# Shaping a nanobody against a shark adhesion molecule domain

A leucine projects from a strand of the target, flanked by glutamates and a nearby methionine, and all three CDR loops of the starting nanobody touch it. The target is the intercellular adhesion molecule N-terminal domain-containing protein of Chiloscyllium punctatum.

Target sequence: MDSRLTSLAECIWLFKLLFIVTATVTGLEVSIDVNPTAVEFGGSIEMNCSTTCPKPTINMEHKAGVNFIRTKGSTWYKDYFPSVQQWDLTPACSVMCISELKEKTANVTVYSK

Starting nanobody: EVQLQESGGGLVQAGGSLRLSCAASGSPIRDYYLGWYRQAPGKQREVVAVIKPDGSTMYVDSVKGRFTISRDNAKNTVYLQMNSLKPEDTAVYYCNVIPKGGNVALEWGKGTLVTVSS

Folding the sequences together gives this model.
């Protein structure tokens, strides 16, 4: 009777399970969503940055002098712009999580009538 | 290829200050994200501060108000001013360069030890 083979199989199985779990949750994810994706100059737009990091440092910076209203949760920032006053709008969100830094950008089309 | 060399570490009493420098060679740092990370014995390396090409900065909560990251593109150097040091800040500090949009460093420095005595 070889109890070491049974123990080794259990250790290999537990080790594989731990490796699978770490592989499935090792990536920092950052999402930035904009609504609408095309906005008339002077129109309103909302930007939402969210992350899978449980204790993130979130940075969503905008050009100086831009008016927006920020609300935030533990893993997200939401910025509402009541009146877009720029033609070149490229939202970006950066997140620091433990040992990782990730940034995502969004494209927004600003048009005129 | 970028090469990084940290300096400025040492032993300091709690409440003291140190200024770390990281000199880069091989390529200009102007367009990179620059970061300071630290690793205490037996712990995972953690990000401490980041400065973006546009000059904006990010700090982990435990160092906000005490540490300041800055860059001098002309000297190809990034700095970390560390004030009000605590024993918990004891670690090897590393600088790195990160391309925009990625979380994978292009290059790491060799590290400089900071020891904060109580």
């Amino acid at each position: 009777m070889d109890s070491r083979l049974t123990s080794l199989a259990e250790c290999i199985w537990l080790f594989k399970l731990l490796f699978i779990v770490t592989a499935t949750v090792t990536g920092l994810e950052v999402s930035i969503d904009v609504n609408p994706t095309a906005v008339e100059f002077g129109g309103s737009i909302e930007m939402n940055c969210s992350t899978t990091c449980p204790k993130p440092t979130i940075n969503m910076e905008h050009k100086a002098g831009v008016n927006f209203i920020r609300t935030k949760g533990s893993t997200w920032y939401k910025d509402y712009f009541p009146s877009v006053q720029q033609w070149d709008l490229t939202p970006a969100c950066s997140v620091m999580c433990i040992s990782e830094l990730k940034e995502k950008t969004a494209n927004v089309t600003v048009y005129s009538k | 290829e970028v090469q990084l060399q940290e300096s400025g570490g040492g032993l300091v009493q709690a409440g003291g200050s140190l200024r770390l420098s990281c000199a880069a060679s091989g390529s200009p740092i102007r367009d990179y994200y620059l970061g300071w990370y630290r690793q205490a014995p037996g712990k995972q390396r953690e990000v401490v501060a980041v400065i973006k090409p546009d000059g904006s900065t990010m700090y982990v909560d435990s160092v906000k108000g005490r540490f300041t990251i800055s860059r001098d593109n002309a000297k190809n150097t990034v700095y970390l001013q560390m004030n009000s040091l605590k024993p918990e800040d004891t670690a090897v500090y590393y600088c790195n360069v990160i391309p925009k949009g990625g979380n994978v460093a292009l290059e790491w420095g060799k590290g400089t030890l900071v020891t904060v005595s109580s």

All structures and binding effects here are computed, and only experiments could confirm them. Numbering runs sequentially along each chain, without an antibody scheme, and residues belong to the binder unless assigned to the target. Each candidate is made from the template, the best design so far.

1. The variant with proline in place of Val50, histidine in place of Tyr59 and aspartate in place of Ile98 loses much of its predicted affinity. Val50 and Ile98 ordinarily cover that leucine, target Leu101, while Tyr59 is peripheral. No reliable pose emerges; proline may distort the binder's strand, and aspartate may suit a nonpolar neighbor poorly.

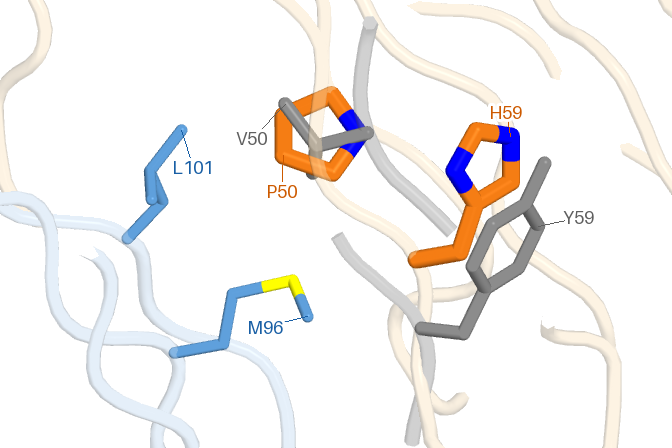
Proline for Val50 and histidine for Tyr59 near target Met96 and Leu101, with old side chains gray, new ones orange and target residues blue. Here and below, any dashes link polar atoms that lie close in one sampled model; the discussion ignores those that don't recur across predictions.

2. Isoleucine in place of Met58 shifts predicted binding unfavorably. The flexible CDR2 methionine spreads across target Thr57, Asn59, Ser94, Val95, Met96 and Leu101. The shorter, branched isoleucine reaches only target Asn59 and Met96, suggesting a poorer fit.

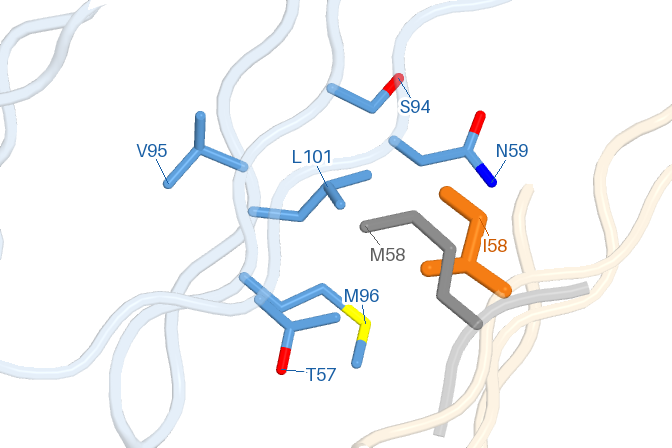
Isoleucine for Met58 near target Asn59, Met96 and Leu101.

3. Should isoleucine stand in place of Met58 and glycine in place of Asn103, modelled recognition of the target deteriorates. Ile58 touches only target Asn59. Gly103 keeps the backbone hydrogen bond to target Leu101 but lacks asparagine's bond to target Glu100. The pose shifts, and framework Val47 loses its backbone pairing with target Ile98.

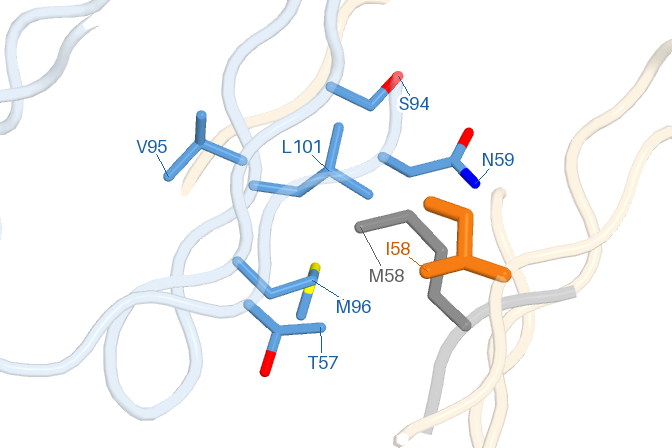
Isoleucine for Met58 near target Thr57, Asn59 and Met96.

4. Glycine in place of Asn103, alone, is expected to weaken binding greatly. This CDR3 asparagine hydrogen-bonds to target Glu100 and rests against target Leu101 and Lys102. The variant cannot be placed with confidence, so this template seems to depend on that side chain.

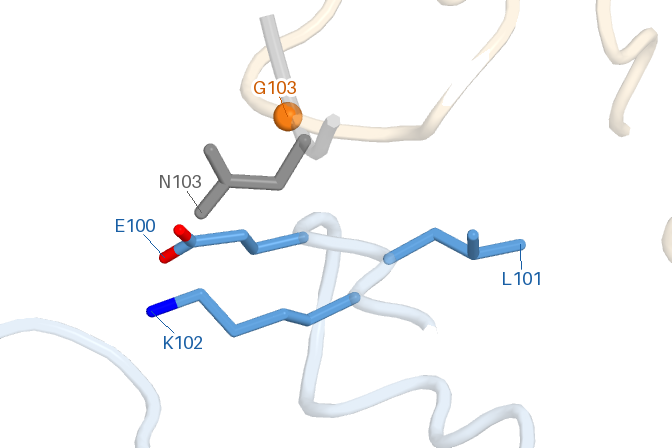
Glycine for Asn103 near target Glu100, Leu101 and Lys102.

5. When glutamate is introduced in place of Leu106, predicted binding improves. Neither residue touches the target steadily, so the effect is probably indirect: the backbone bond to target Leu101 passes from Asn103 to Gly102, and Val47 gains contact with target Ser99. This candidate becomes the template.

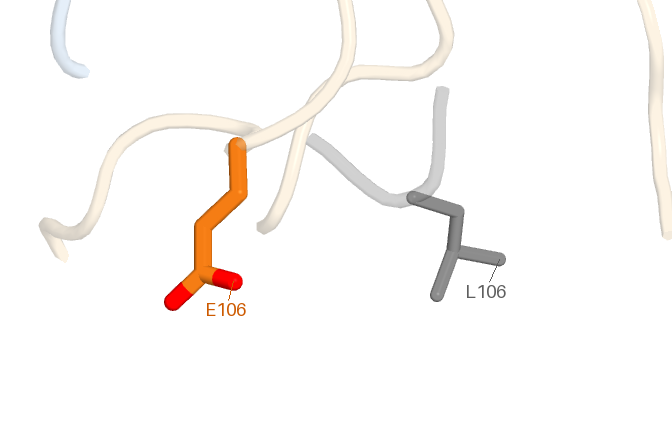
Glutamate for Leu106, with the old binder laid onto the new pose and no target residue close enough to draw.

6. The variant with alanine in place of Lys52, isoleucine in place of Met58 and tyrosine in place of Gly101 suffers a large loss of computed affinity. It has no dependable pose. Alanine cannot reproduce lysine's salt bridge to target Glu103 or its hydrogen bonds to target Asn59 and Ser94, though the other replacements may share the blame.

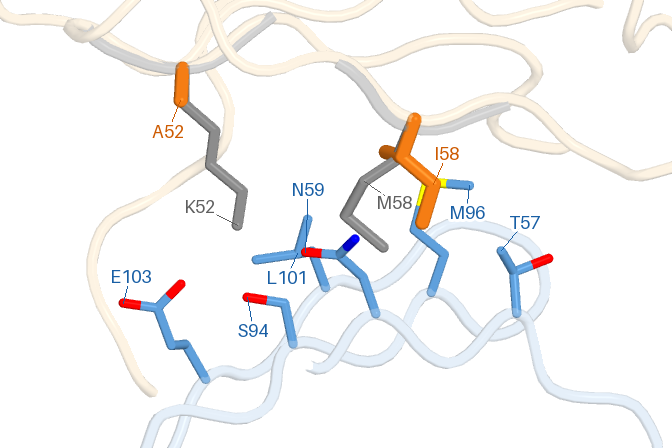
Isoleucine for Met58 and alanine for Lys52, laid onto the earlier pose near target Asn59, Met96 and Glu103.

7. Valine in place of Ile98, asparagine in place of Pro99 and glycine in place of Asn103 together shift predicted binding favorably. Val98 settles against target Leu101, which Ile98 only grazes in this template, and position 99 stays marginal. Gly103 bonds through its backbone to target Glu100. Asn103 has had little contact since candidate 5, which may explain why it is now dispensable. All three are carried forward, their separate contributions unknown.

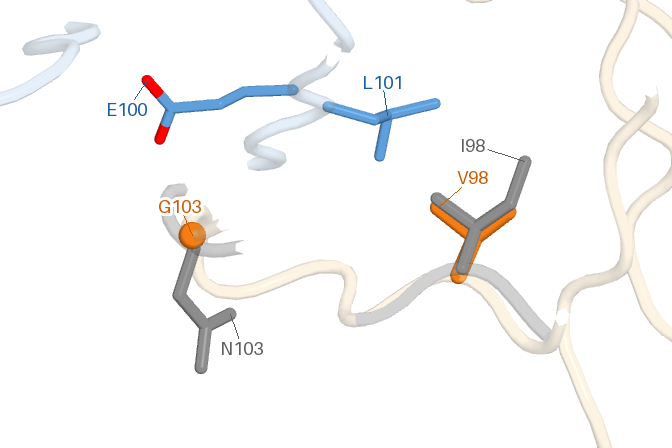
Glycine for Asn103 and valine for Ile98 near target Glu100 and Leu101.

8. Should glutamate stand in place of Ser56, tryptophan in place of Lys100 and arginine in place of Gly103, modelled recognition deteriorates sharply. In the template, Lys100 and Gly103 make backbone bonds to target Glu103 and Glu100, respectively. Arginine might crowd the loop, or Glu56 repel target Glu61, but no trustworthy pose is available to tell.

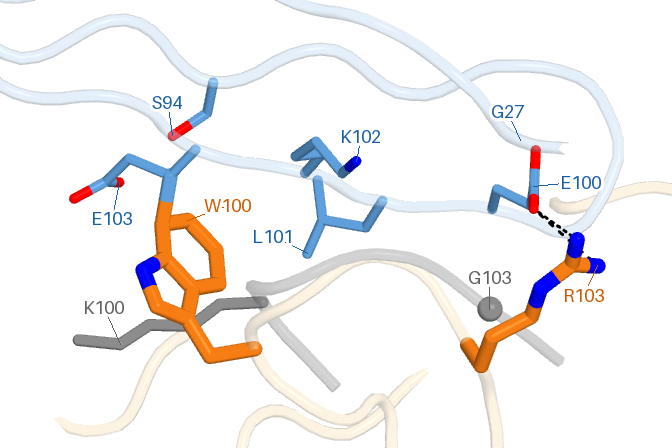
Tryptophan for Lys100 and arginine for Gly103 near target Glu100 through Glu103.

9. Serine in place of Gly102 is expected to weaken binding. Glycine pairs its backbone with that of target Leu101, whereas serine merely brushes that residue. The pairing may require a backbone shape that glycine adopts most easily.

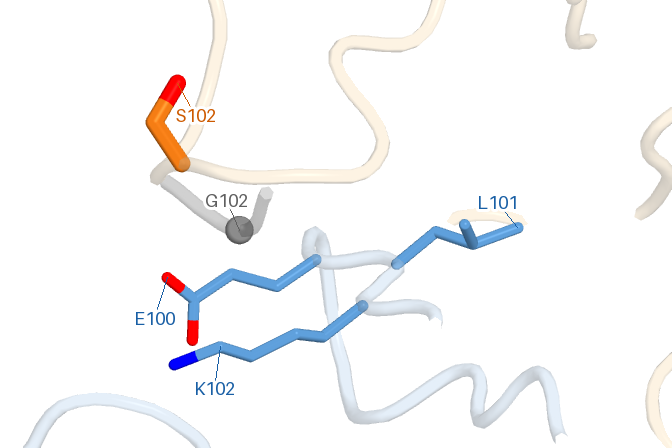
Serine for Gly102 near target Glu100, Leu101 and Lys102.

10. When serine is introduced in place of Gly103, threonine in place of Val104 and leucine in place of Glu106, predicted binding is greatly weakened. Position 103 loses its bond to target Glu100, and position 104 leaves target Ser99. Undoing candidate 5 may add to the cost.

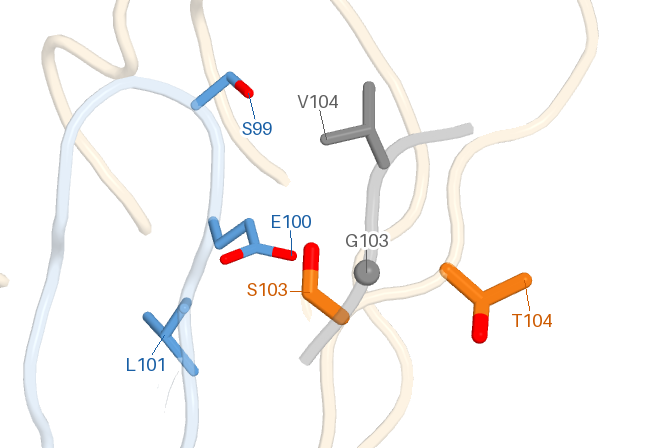
Serine for Gly103 and threonine for Val104 near target Ser99, Glu100 and Leu101.

11. The variant with arginine in place of Val98 and serine in place of Gly103 loses much of its modelled affinity. Arginine still lies against target Leu101, but the backbone bonds from positions 100, 102 and 103 disappear. Added bulk at either position may lift CDR3 off the target strand.

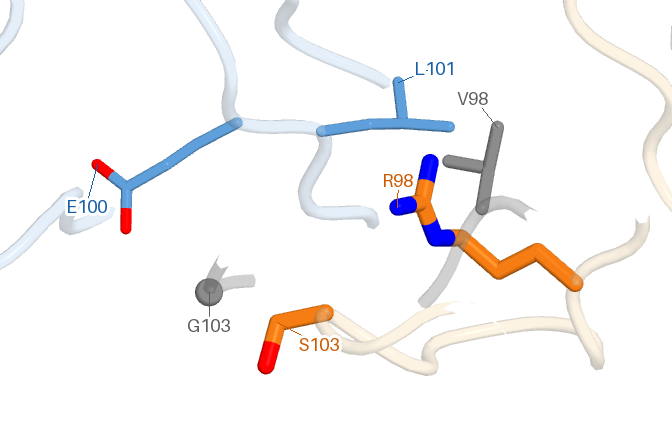
Arginine for Val98 and serine for Gly103 near target Glu100 and Leu101.

12. Phenylalanine in place of Val98 shifts predicted binding very unfavorably. The ring reaches target Glu100 as well as Leu101, but Tyr33, Val47 and Val50 lose packing against target Glu103, Ser99 and Leu101, respectively. A large residue here appears to displace its neighbors.

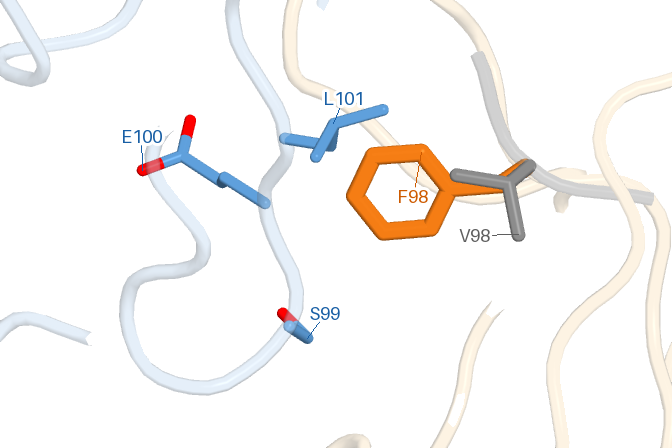
Phenylalanine for Val98 near target Ser99, Glu100 and Leu101, with the old binder laid onto the new pose.

13. Should arginine stand in place of Lys52, computed recognition continues essentially unaltered. Arginine preserves the salt bridge to target Glu103 and the hydrogen bond to target Ser94, suggesting that either long, positive side chain serves, although Val50 loses packing. The template keeps lysine.

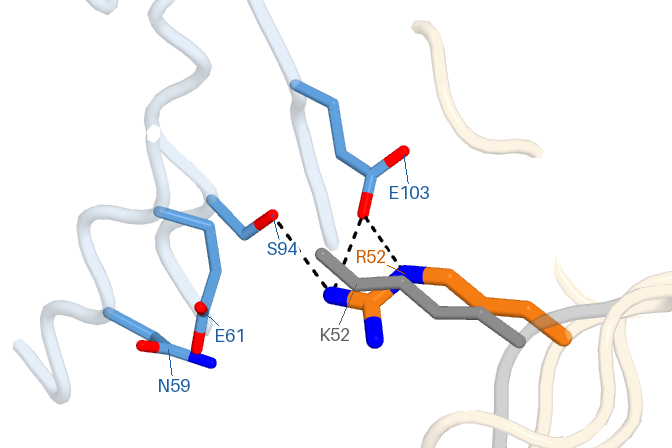
Arginine for Lys52 near target Glu61, Ser94 and Glu103.

14. Serine in place of Lys52, glutamate in place of Lys100 and lysine in place of Gly103 are expected to weaken binding severely. No convincing complex results. Losing positive charge near target Glu103 is a plausible cause, as is putting a long side chain at position 103.

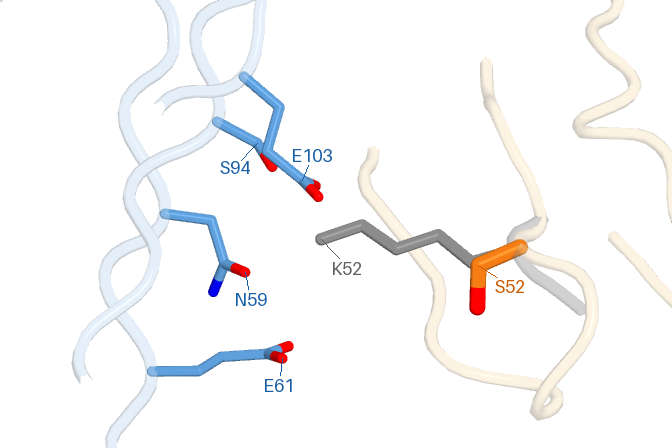
Serine for Lys52, laid onto the earlier pose near target Glu61, Ser94 and Glu103.

15. When serine is introduced in place of Asp54 and isoleucine in place of Met58, predicted binding improves. Asp54 sits near the like charge of target Glu61, whereas serine is neutral and makes no lasting contact. Isoleucine again covers only target Asn59 and Met96. Since it is unfavorable alone in candidate 2, relief of repulsion is the likelier explanation, though serine is never tested separately. Both enter the template.

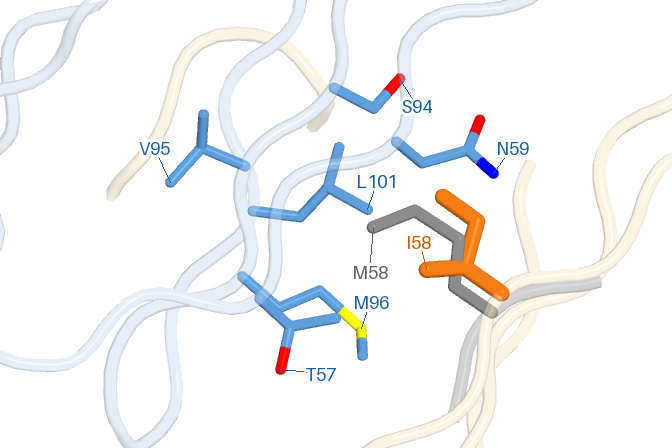
Isoleucine for Met58 near target Asn59, Ser94 and Met96.

16. The variant with phenylalanine in place of Ile58 loses predicted affinity. The ring keeps isoleucine's partners and adds target Ser94 and Leu101, but Tyr33 loses its hold on that leucine. Broader coverage seems not to pay when it disturbs a neighbor.

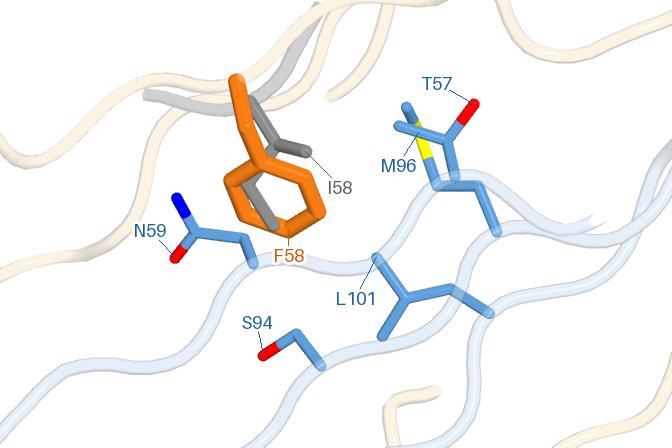
Phenylalanine for Ile58 near target Asn59, Ser94, Met96 and Leu101.

17. Tyrosine in place of Lys100 and tryptophan in place of Gly101 leave modelled binding about where it is. Tyr100 retains the backbone bond to target Glu103, and Trp101, like glycine, only skims target Leu101 and Lys102. These side chains appear to matter little, and the template is unchanged.

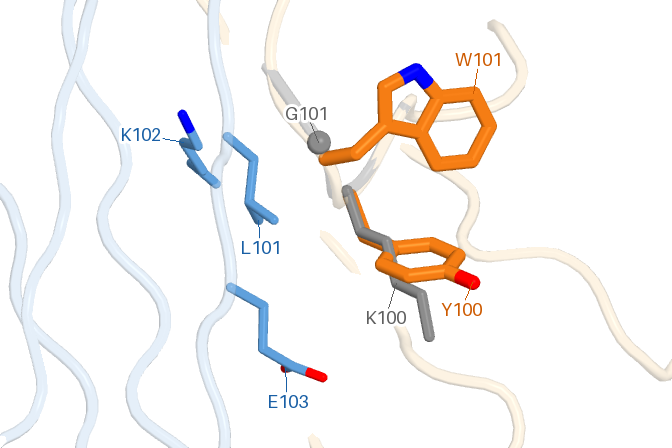
Tyrosine for Lys100 and tryptophan for Gly101 near target Leu101, Lys102 and Glu103.

18. Should alanine stand in place of Tyr33, glutamate in place of Gly102 and aspartate in place of Gly103, predicted recognition deteriorates greatly. All three positions disengage, losing the CDR1 tyrosine's packing against target Leu101 and Glu103, its hydrogen bond to the latter, and the glycines' backbone bonds. The new acids may also repel the target's glutamates.

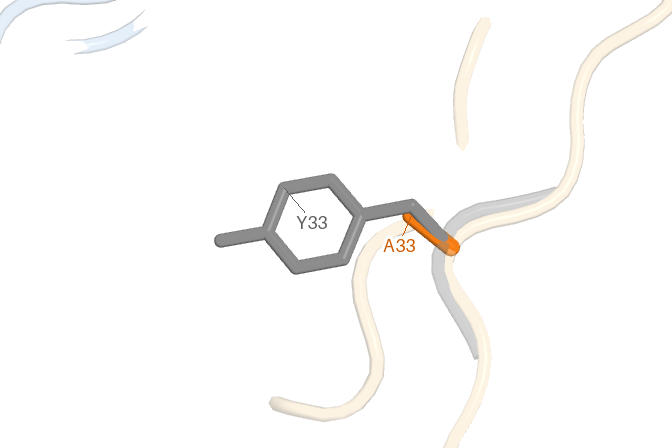
Alanine for Tyr33, with the old binder laid onto the new pose and no target residue close enough to draw.

19. Histidine in place of Tyr33 and alanine in place of Gly102 are expected to weaken binding greatly. The smaller ring scarcely reaches target Leu101 and Glu103, Ala102 loses the backbone pairing, and Gly103 releases target Glu100. Even modest changes appear to unsettle this region, though their effects cannot be separated.

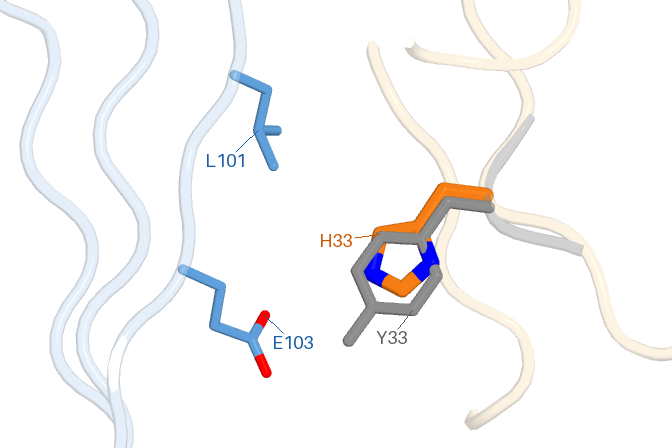
Histidine for Tyr33 near target Leu101 and Glu103.

The best design overall is candidate 15, which carries Ser54, Ile58, Val98, Asn99, Gly103 and Glu106. Its interface is confidently modelled, and its predicted binding is far better than that of the starting nanobody.

Final sequence: EVQLQESGGGLVQAGGSLRLSCAASGSPIRDYYLGWYRQAPGKQREVVAVIKPSGSTIYVDSVKGRFTISRDNAKNTVYLQMNSLKPEDTAVYYCNVVNKGGGVAEEWGKGTLVTVSS

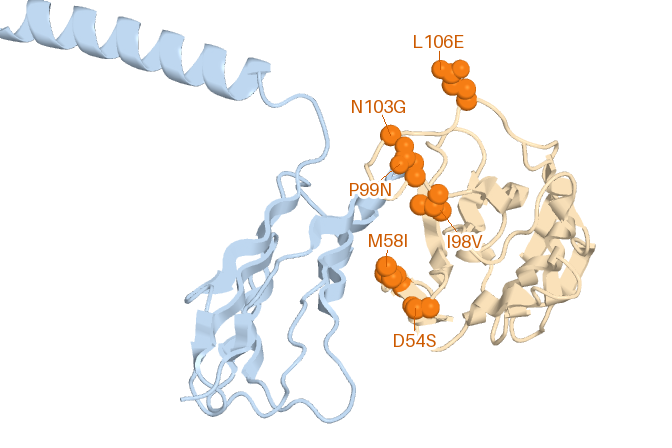
The whole final complex, with the target pale blue, the binder pale orange and side chains that differ from the start as orange spheres.

The predictions favor a binder that covers target Met96 and Leu101 with modest nonpolar side chains: valine at 50 and 98, and methionine or, alongside Ser54, isoleucine at 58. Target Glu103 is best met by Tyr33 and by lysine or arginine at 52, while framework Tyr37, Gln44 and Val47 hold the target loop at Ile98 and Ser99.

CDR3 binds largely through its backbone. The models favor glycine at 102 and, once Val98, Asn99 and Glu106 are present, at 103, with Val104 against target Ser99. Positions 100 and 101 tolerate large rings. The predictions argue against bulk at 98, phenylalanine at 58, side chains on Gly102 or Gly103 in the final loop and, more tentatively, acidic residues facing the target's glutamates.